Engineer: The target is a bacterial metalloregulator of the ArsR/SmtB transcription factor family: MQNEIQLFKALSDSTRLRMLLLLLNNGELCVCDLMGSLDIPQSTASRHLALLRNAGLVDGERHGTWMYYRLVENQTLGSTLLAGVKQHCSGLETAIKDQQRCLEFLRSKNSSPCRIENNRQEQ

The starting nanobody, numbered sequentially along its chain, is: EVQLVESGGGVVQPGGSLRLSCAASGFTDPPFSMYWYRQAAGIERELIASIRRSGSTYYVDSVKGRFTISRDNSENTMYLQMNSLRAEDTGLYYCAALIRVDLLRVRKYWGQGTLVTVSS

The two are predicted to dock like this:
């Protein structure tokens, strides 16, 4: 029962649901893609990614100097819940706007997929 | 069944050009991302270029300005235009693609590679 409860807890947050929908729709994203798509600071994005990773819902893979995140393949409750999230949440205004912003952000990037230039979010 | 088929490899002199192709098939949704990896003798396979479904591209510094990745979503084919080839570009070039395999799951698939030899 503990794995199941951990999955429900991971899903019960607006930002984490939005991140999961973006990963479902785009396959893989780096931290700055999520920051730009959701208009959140790096610390917030990293914290939520850590929570999703600890729940077994996402995993990271290094591409050169950057870390990319994907949904973890699983055959259990996680897959069923994510199918429900995709089916019922993808049509919500928030989800549609997030995806539109994500696509615009991805198109505006040049050769650097995750440009973290020492620059911090505005203080 | 997902298949990735590379073509266009061969022998070329330094300064020459080659165009690699990767045809992807066996899926319902277009690949999220497609990649070119290069493997020189005795070295681990390295990502050299990628292109997302959105058109966003990435290049490793050693190929920037010389190589151009592109994709044709209507034919699910990716290309790598390689110009100004150097001896250090010699290696086995692999196509890879990130593809939805069922309702939720996404998997990276690999081609078998195409050999590029740059020699005088």
């Amino acid at each position: 029962m503990q794995n199941e409860i951990q999955l429900f807890k991971a899903l019960s947050d607006s930002t984490r649901l939005r991140m999961l929908l973006l990963l479902l729709n785009n396959g893989e994203l780096c931290v700055c893609d999520l920051m730009g798509s959701l208009d959140i600071p790096q610390s917030t994005a990293s914290r939520h990614l850590a929570l999703l990773r600890n729940a077994g819902l996402v995993d990271g893979e290094r591409h050169g100097t950057w870390m990319y995140y994907r949904l973890v393949e699983n055959q259990t409750l996680g897959s069923t819940l994510l199918a429900g999230v995709k089916q019922h949440c993808s049509g919500l205004e928030t989800a549609i706007k997030d995806q539109q912003r994500c696509l615009e952000f991805l198109r505006s990037k040049n050769s650097s997929p995750c440009r973290i230039e020492n620059n911090r979010q505005e203080q | 069944e997902v298949q990735l088929v590379e073509s266009g490899g061969g022998v070329v002199q330094p300064g020459g050009s080659l165009r690699l192709s990767c045809a992807a098939s066996g899926f319902t949704d277009p690949p999220f991302s497609m990649y070119w990896y290069r493997q020189a003798a005795g070295i681990e396979r390295e990502l050299i270029a990628s292109i997302r479904r959105s058109g966003s591209t990435y290049y490793v510094d050693s190929v920037k300005g010389r190589f151009t990745i592109s994709r044709d979503n209507s034919e699910n084919t990716m290309y790598l235009q390689m110009n100004s080839l150097r001896a250090e570009d010699t290696g086995l070039y692999y196509c890879a693609a990130l593809i939805r395999v069922d309702l939720l799951r996404v998997r990276k698939y690999w081609g078998q590679g195409t050999l590029v030899t740059v020699s005088s």

Analyst: Every structure and outcome here comes from prediction, and none from measurement.

Engineer: What does V106I in the binder's CDR3 do?

Analyst: The start has no reliable pose, so the valine's contacts are unknown. Predicted affinity rises sharply, and this mutant becomes the incumbent. The isoleucine rests against target L24 and G27, where its extra carbon probably fills space that valine cannot.

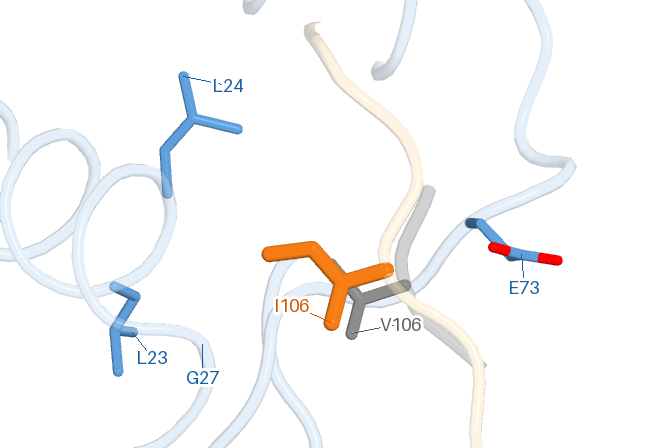
Binder edit V106I, with the old side chain gray, the new one orange, and target L23, L24, G27 and E73 blue. In every panel, a dashed line is a polar contact in that particular model; the description keeps to bonds found in a majority of the models.

Engineer: Next door, binder R107 lies against target E73 and forms a salt bridge with it. What about R107G?

Analyst: It scores below the incumbent. Glycine only grazes target R70 and E73, and binder R52 changes hydrogen-bond partners. Losing the charge pair is the likely cost, perhaps along with a looser loop.

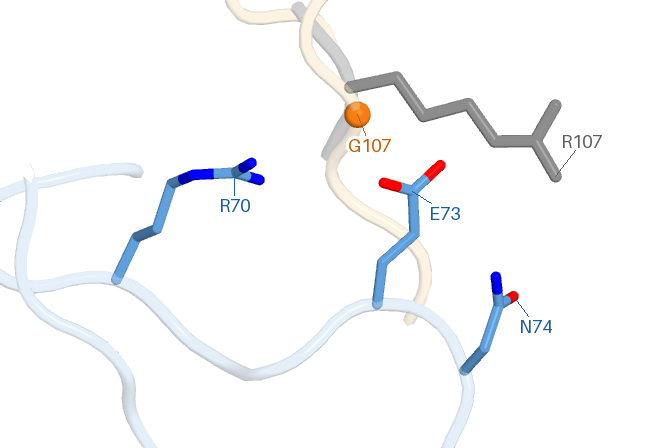
Binder edit R107G beside target R70, E73 and N74.

Engineer: In CDR1, binder Y35 leans on target E28 and hydrogen-bonds to it. How does Y35N fare?

Analyst: It is far less likely to bind, by the model, and has no dependable pose. Asparagine can also donate a hydrogen bond, but it is probably too short to reach the glutamate.

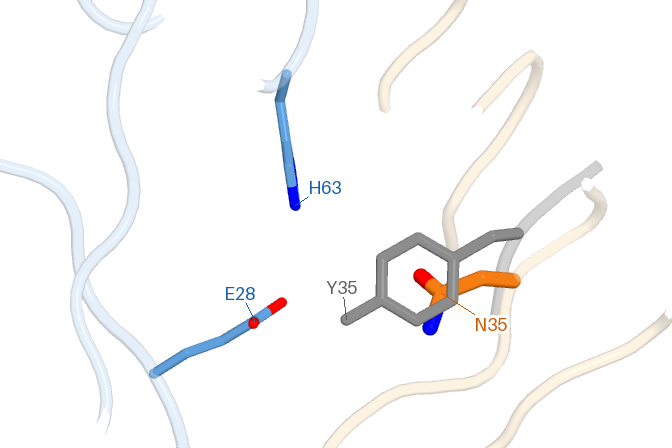
Binder edit Y35N with target E28 and H63.

Engineer: Binder R52 in CDR2 forms a salt bridge with target D33, hydrogen-bonds to the backbone of E28 and sits near the positive K109. What happens with R52L?

Analyst: Predicted affinity falls steeply, and no convincing pose remains. Leucine removes the like-charge pairing, but it can make neither polar bond, and those seem to matter much more.

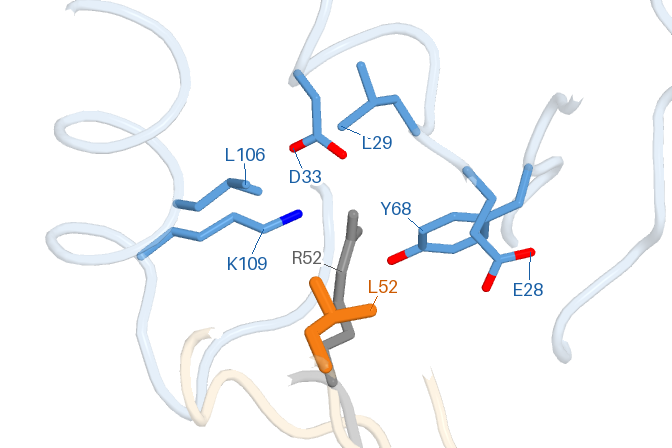
Binder edit R52L among target E28, D33, Y68, L106 and K109.

Engineer: Binder F32 in CDR1 covers target N26 and G27. And F32L?

Analyst: That is a much poorer predicted binder. Leucine merely brushes target N25 through G27, the pose shifts, and binder S33 loses its hydrogen bond to target E28. Glycine leaves the target backbone exposed, and a flat ring probably fits there better than a branched chain.

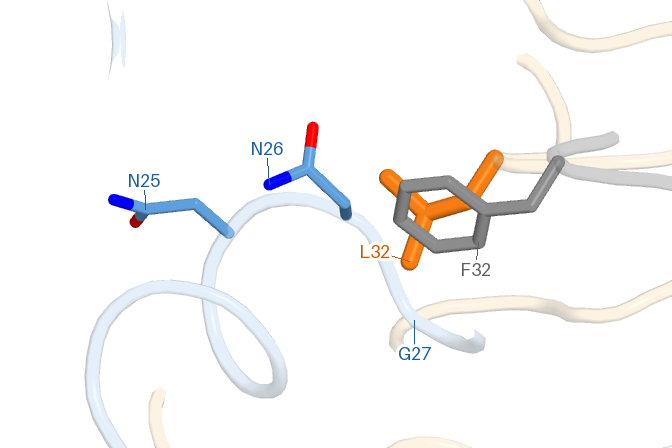
Binder edit F32L next to target N25, N26 and G27.

Engineer: How about S54L in CDR2, where the binder's serine touches target L106?

Analyst: The edit is expected to help, and it joins V106I in the incumbent. The partner is still target L106, so the likely gain is a better match, with one hydrophobic side chain now meeting another.

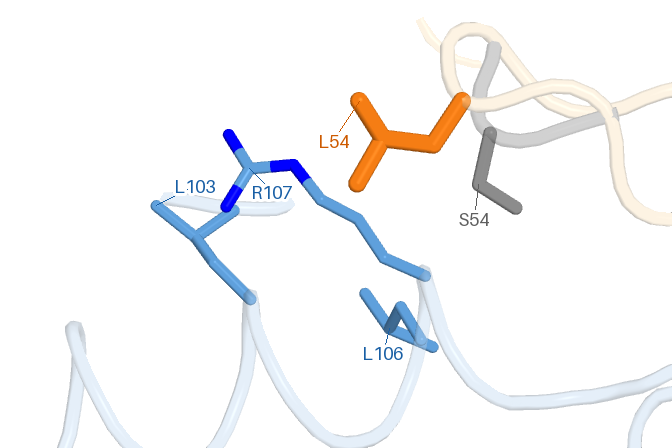
Binder edit S54L with target L103, L106 and R107.

Engineer: Binder R52 still holds target D33 and the E28 backbone. What does R52V give?

Analyst: It scores far below the incumbent and cannot be placed on the target with confidence. Valine and leucine differ in size yet fare alike, which suggests that what is missing is arginine's charge, reach and hydrogen bonding.

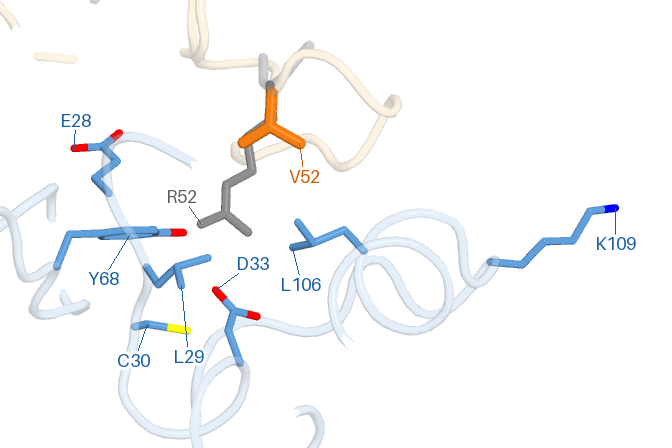
Binder edit R52V amid target E28, C30, D33, Y68 and K109.

Engineer: Binder Y58, also in CDR2, nestles against target H63, G64 and P113. What comes of Y58R?

Analyst: Predicted affinity falls. Arginine keeps target P113 and adds a hydrogen bond to Y68, but gives up H63 and G64, while binder Y35 stops leaning on target E28. The new bond apparently does not repay the lost ring contacts.

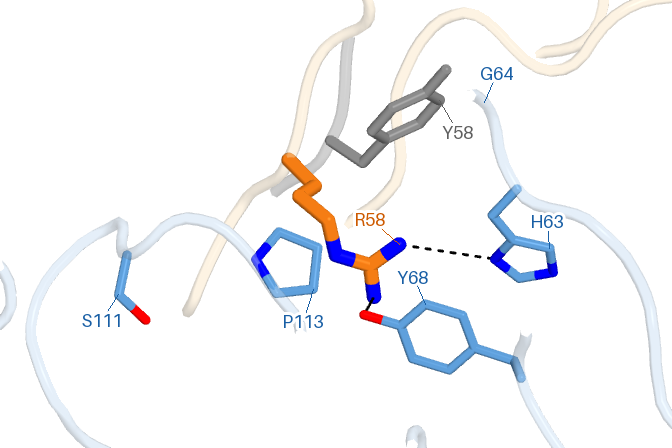
Binder edit Y58R with target H63, G64, Y68 and P113.

Engineer: Its neighbor, binder T57, just skims target S111, S112 and P113. Does T57E matter?

Analyst: Predicted affinity is about unchanged, so threonine stays. The glutamate finds no lasting partner, and a position so peripheral probably has little to lose.

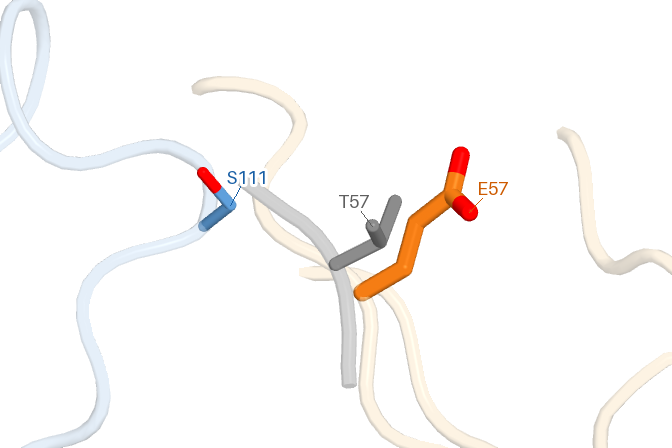
Binder edit T57E near target S111.

Engineer: Take S56N and L104V together. Binder S56 in CDR2 has no stable contact, while L104 in CDR3 sits on target L24, L82 and A83.

Analyst: This mutant is a better predicted binder, and both edits enter the incumbent. Asparagine hydrogen-bonds to the backbone of target L106. Valine keeps leucine's partners and adds target S79 and K86. Binder L103 also reaches target A83 and Q87, though binder I106 leaves target G27. The smaller valine may let CDR3 settle closer, but neither edit can take the credit alone.

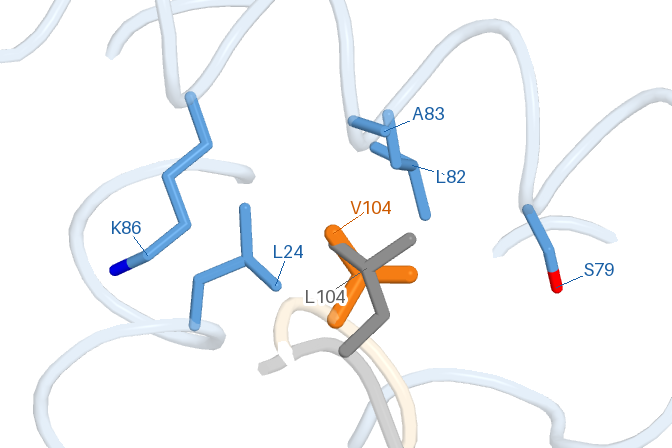
Binder edit L104V against target L24, S79, L82, A83 and K86.

Engineer: Back at binder F32, over target N26 and G27, what does F32S do?

Analyst: It is expected to hurt badly. Serine makes only glancing contact with target N26, and binder S33 and Y35 each lose an interaction with target E28. As with leucine, the ring's broad face is probably what is missed.

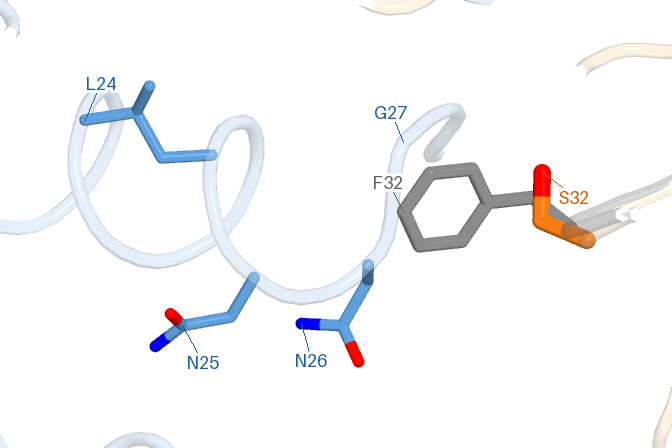
Binder edit F32S beside target L24, N25, N26 and G27.

Engineer: Suppose F32L comes with V104L, replacing both the ring over target N26 and G27 and the valine among target L24, S79, L82, A83 and K86.

Analyst: The pair scores far below the incumbent, with no trustworthy pose to inspect. F32L is the likelier cause, since it was very costly alone and earlier incumbents tolerated binder L104, but this mutant does not separate the two.

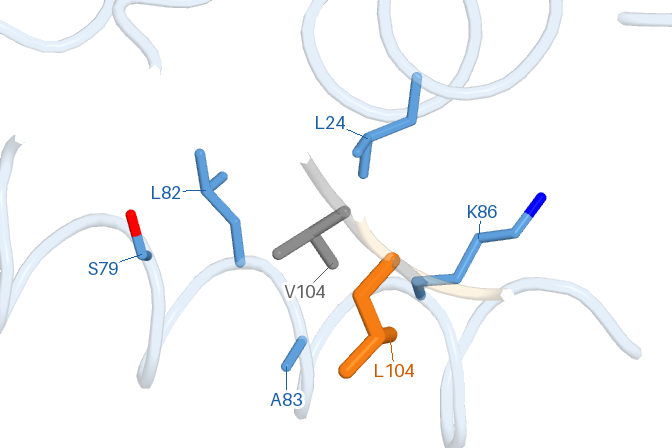
Binder edit V104L with target L24, S79, L82, A83 and K86.

Engineer: Binder L98 in CDR3 contacts target G27, E28 and R70. How does L98F compare?

Analyst: Predicted affinity falls a long way. Phenylalanine touches the same residues, while binder I106 loses target L24 and some CDR2 contacts change. The bulkier ring may displace CDR3, though the contacts do not fully explain so large a drop.

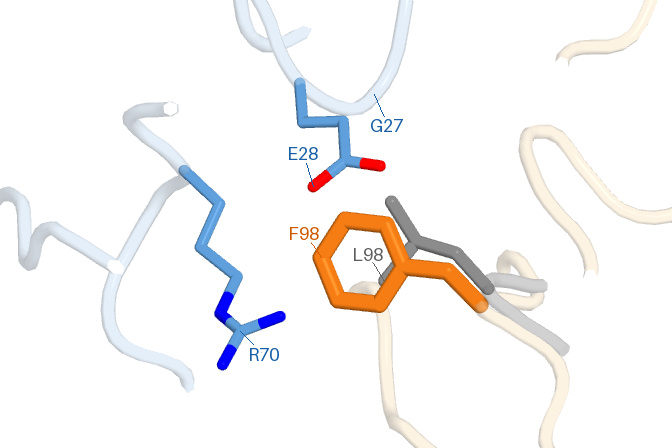
Binder edit L98F by target G27, E28 and R70.

Engineer: Binder N56 has that hydrogen bond to the backbone of target L106. What about N56Q?

Analyst: It scores about level with the incumbent, which keeps asparagine. Glutamine trades the bond for close contact with target L106 and N110, while binder L54 loses target L106 and binder S33 its bond to target E28. Gains and losses may cancel, and none of those lost contacts looks indispensable.

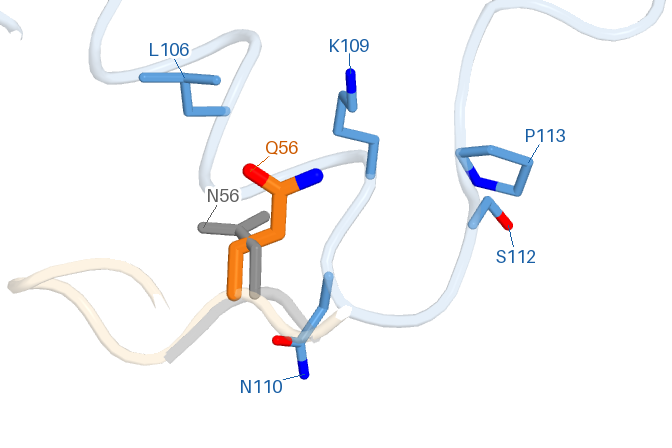
Binder edit N56Q near target L106, K109 and N110.

Engineer: And V104W, where the binder's valine meets target L24, S79, L82, A83 and K86?

Analyst: That mutant is less likely to bind, by the model. Tryptophan retains target S79, L82 and A83 but loses L24 and K86. It is probably too large to sit as snugly between these helices.

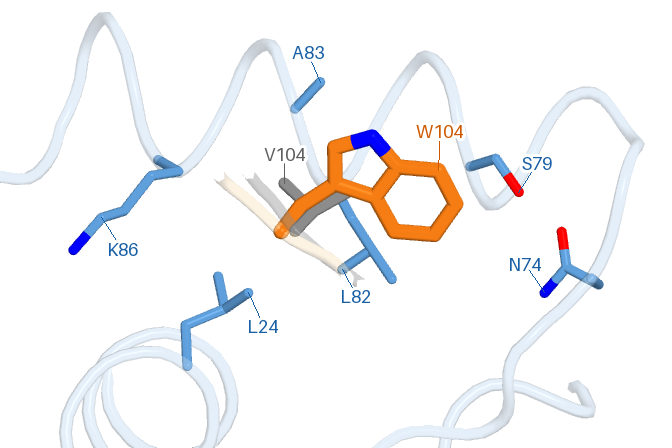
Binder edit V104W among target L24, S79, L82, A83 and K86.

Engineer: Which design ranks highest overall?

Analyst: The incumbent carrying S54L, S56N, L104V and V106I, a far better predicted binder than the start: EVQLVESGGGVVQPGGSLRLSCAASGFTDPPFSMYWYRQAAGIERELIASIRRLGNTYYVDSVKGRFTISRDNSENTMYLQMNSLRAEDTGLYYCAALIRVDLVRIRKYWGQGTLVTVSS

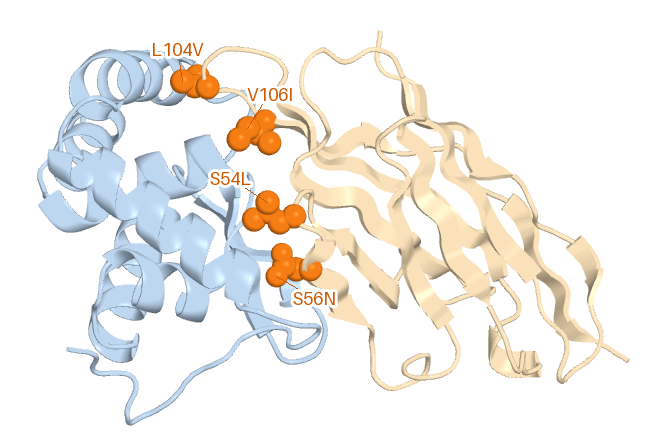
The whole final complex, with the target pale blue, the binder pale orange and the side chains that differ from the start as orange spheres.

Engineer: So what does this target want from a binder?

Analyst: The predictions favor aromatic and polar groups around the target's N26 to E28 stretch. Binder F32 lays a ring over target N26 and G27, binder Y35 hydrogen-bonds to target E28, and binder R52 bonds to the backbone of target N26 and E28 in the final model. Farther out, they favor tyrosine at binder 58, against target H63 and P113, and arginine at binder 107, paired with target E73.

They also favor aliphatic side chains of the proper size: isoleucine at binder 106 on target L24, leucine at binder 98 by target G27, E28 and R70, and leucine at binder 54 on target L106. Valine at binder 104, facing target L24, L82 and A83, is favored in company with asparagine at 56. Binder 56 also accepts glutamine, and 57 accepts glutamate.

By the model, the things to avoid are removing the rings at binder 32, 35 or 58, replacing the arginine at 52 with a hydrophobic residue or the one at 107 with glycine, and putting bulky aromatics at 98 or 104.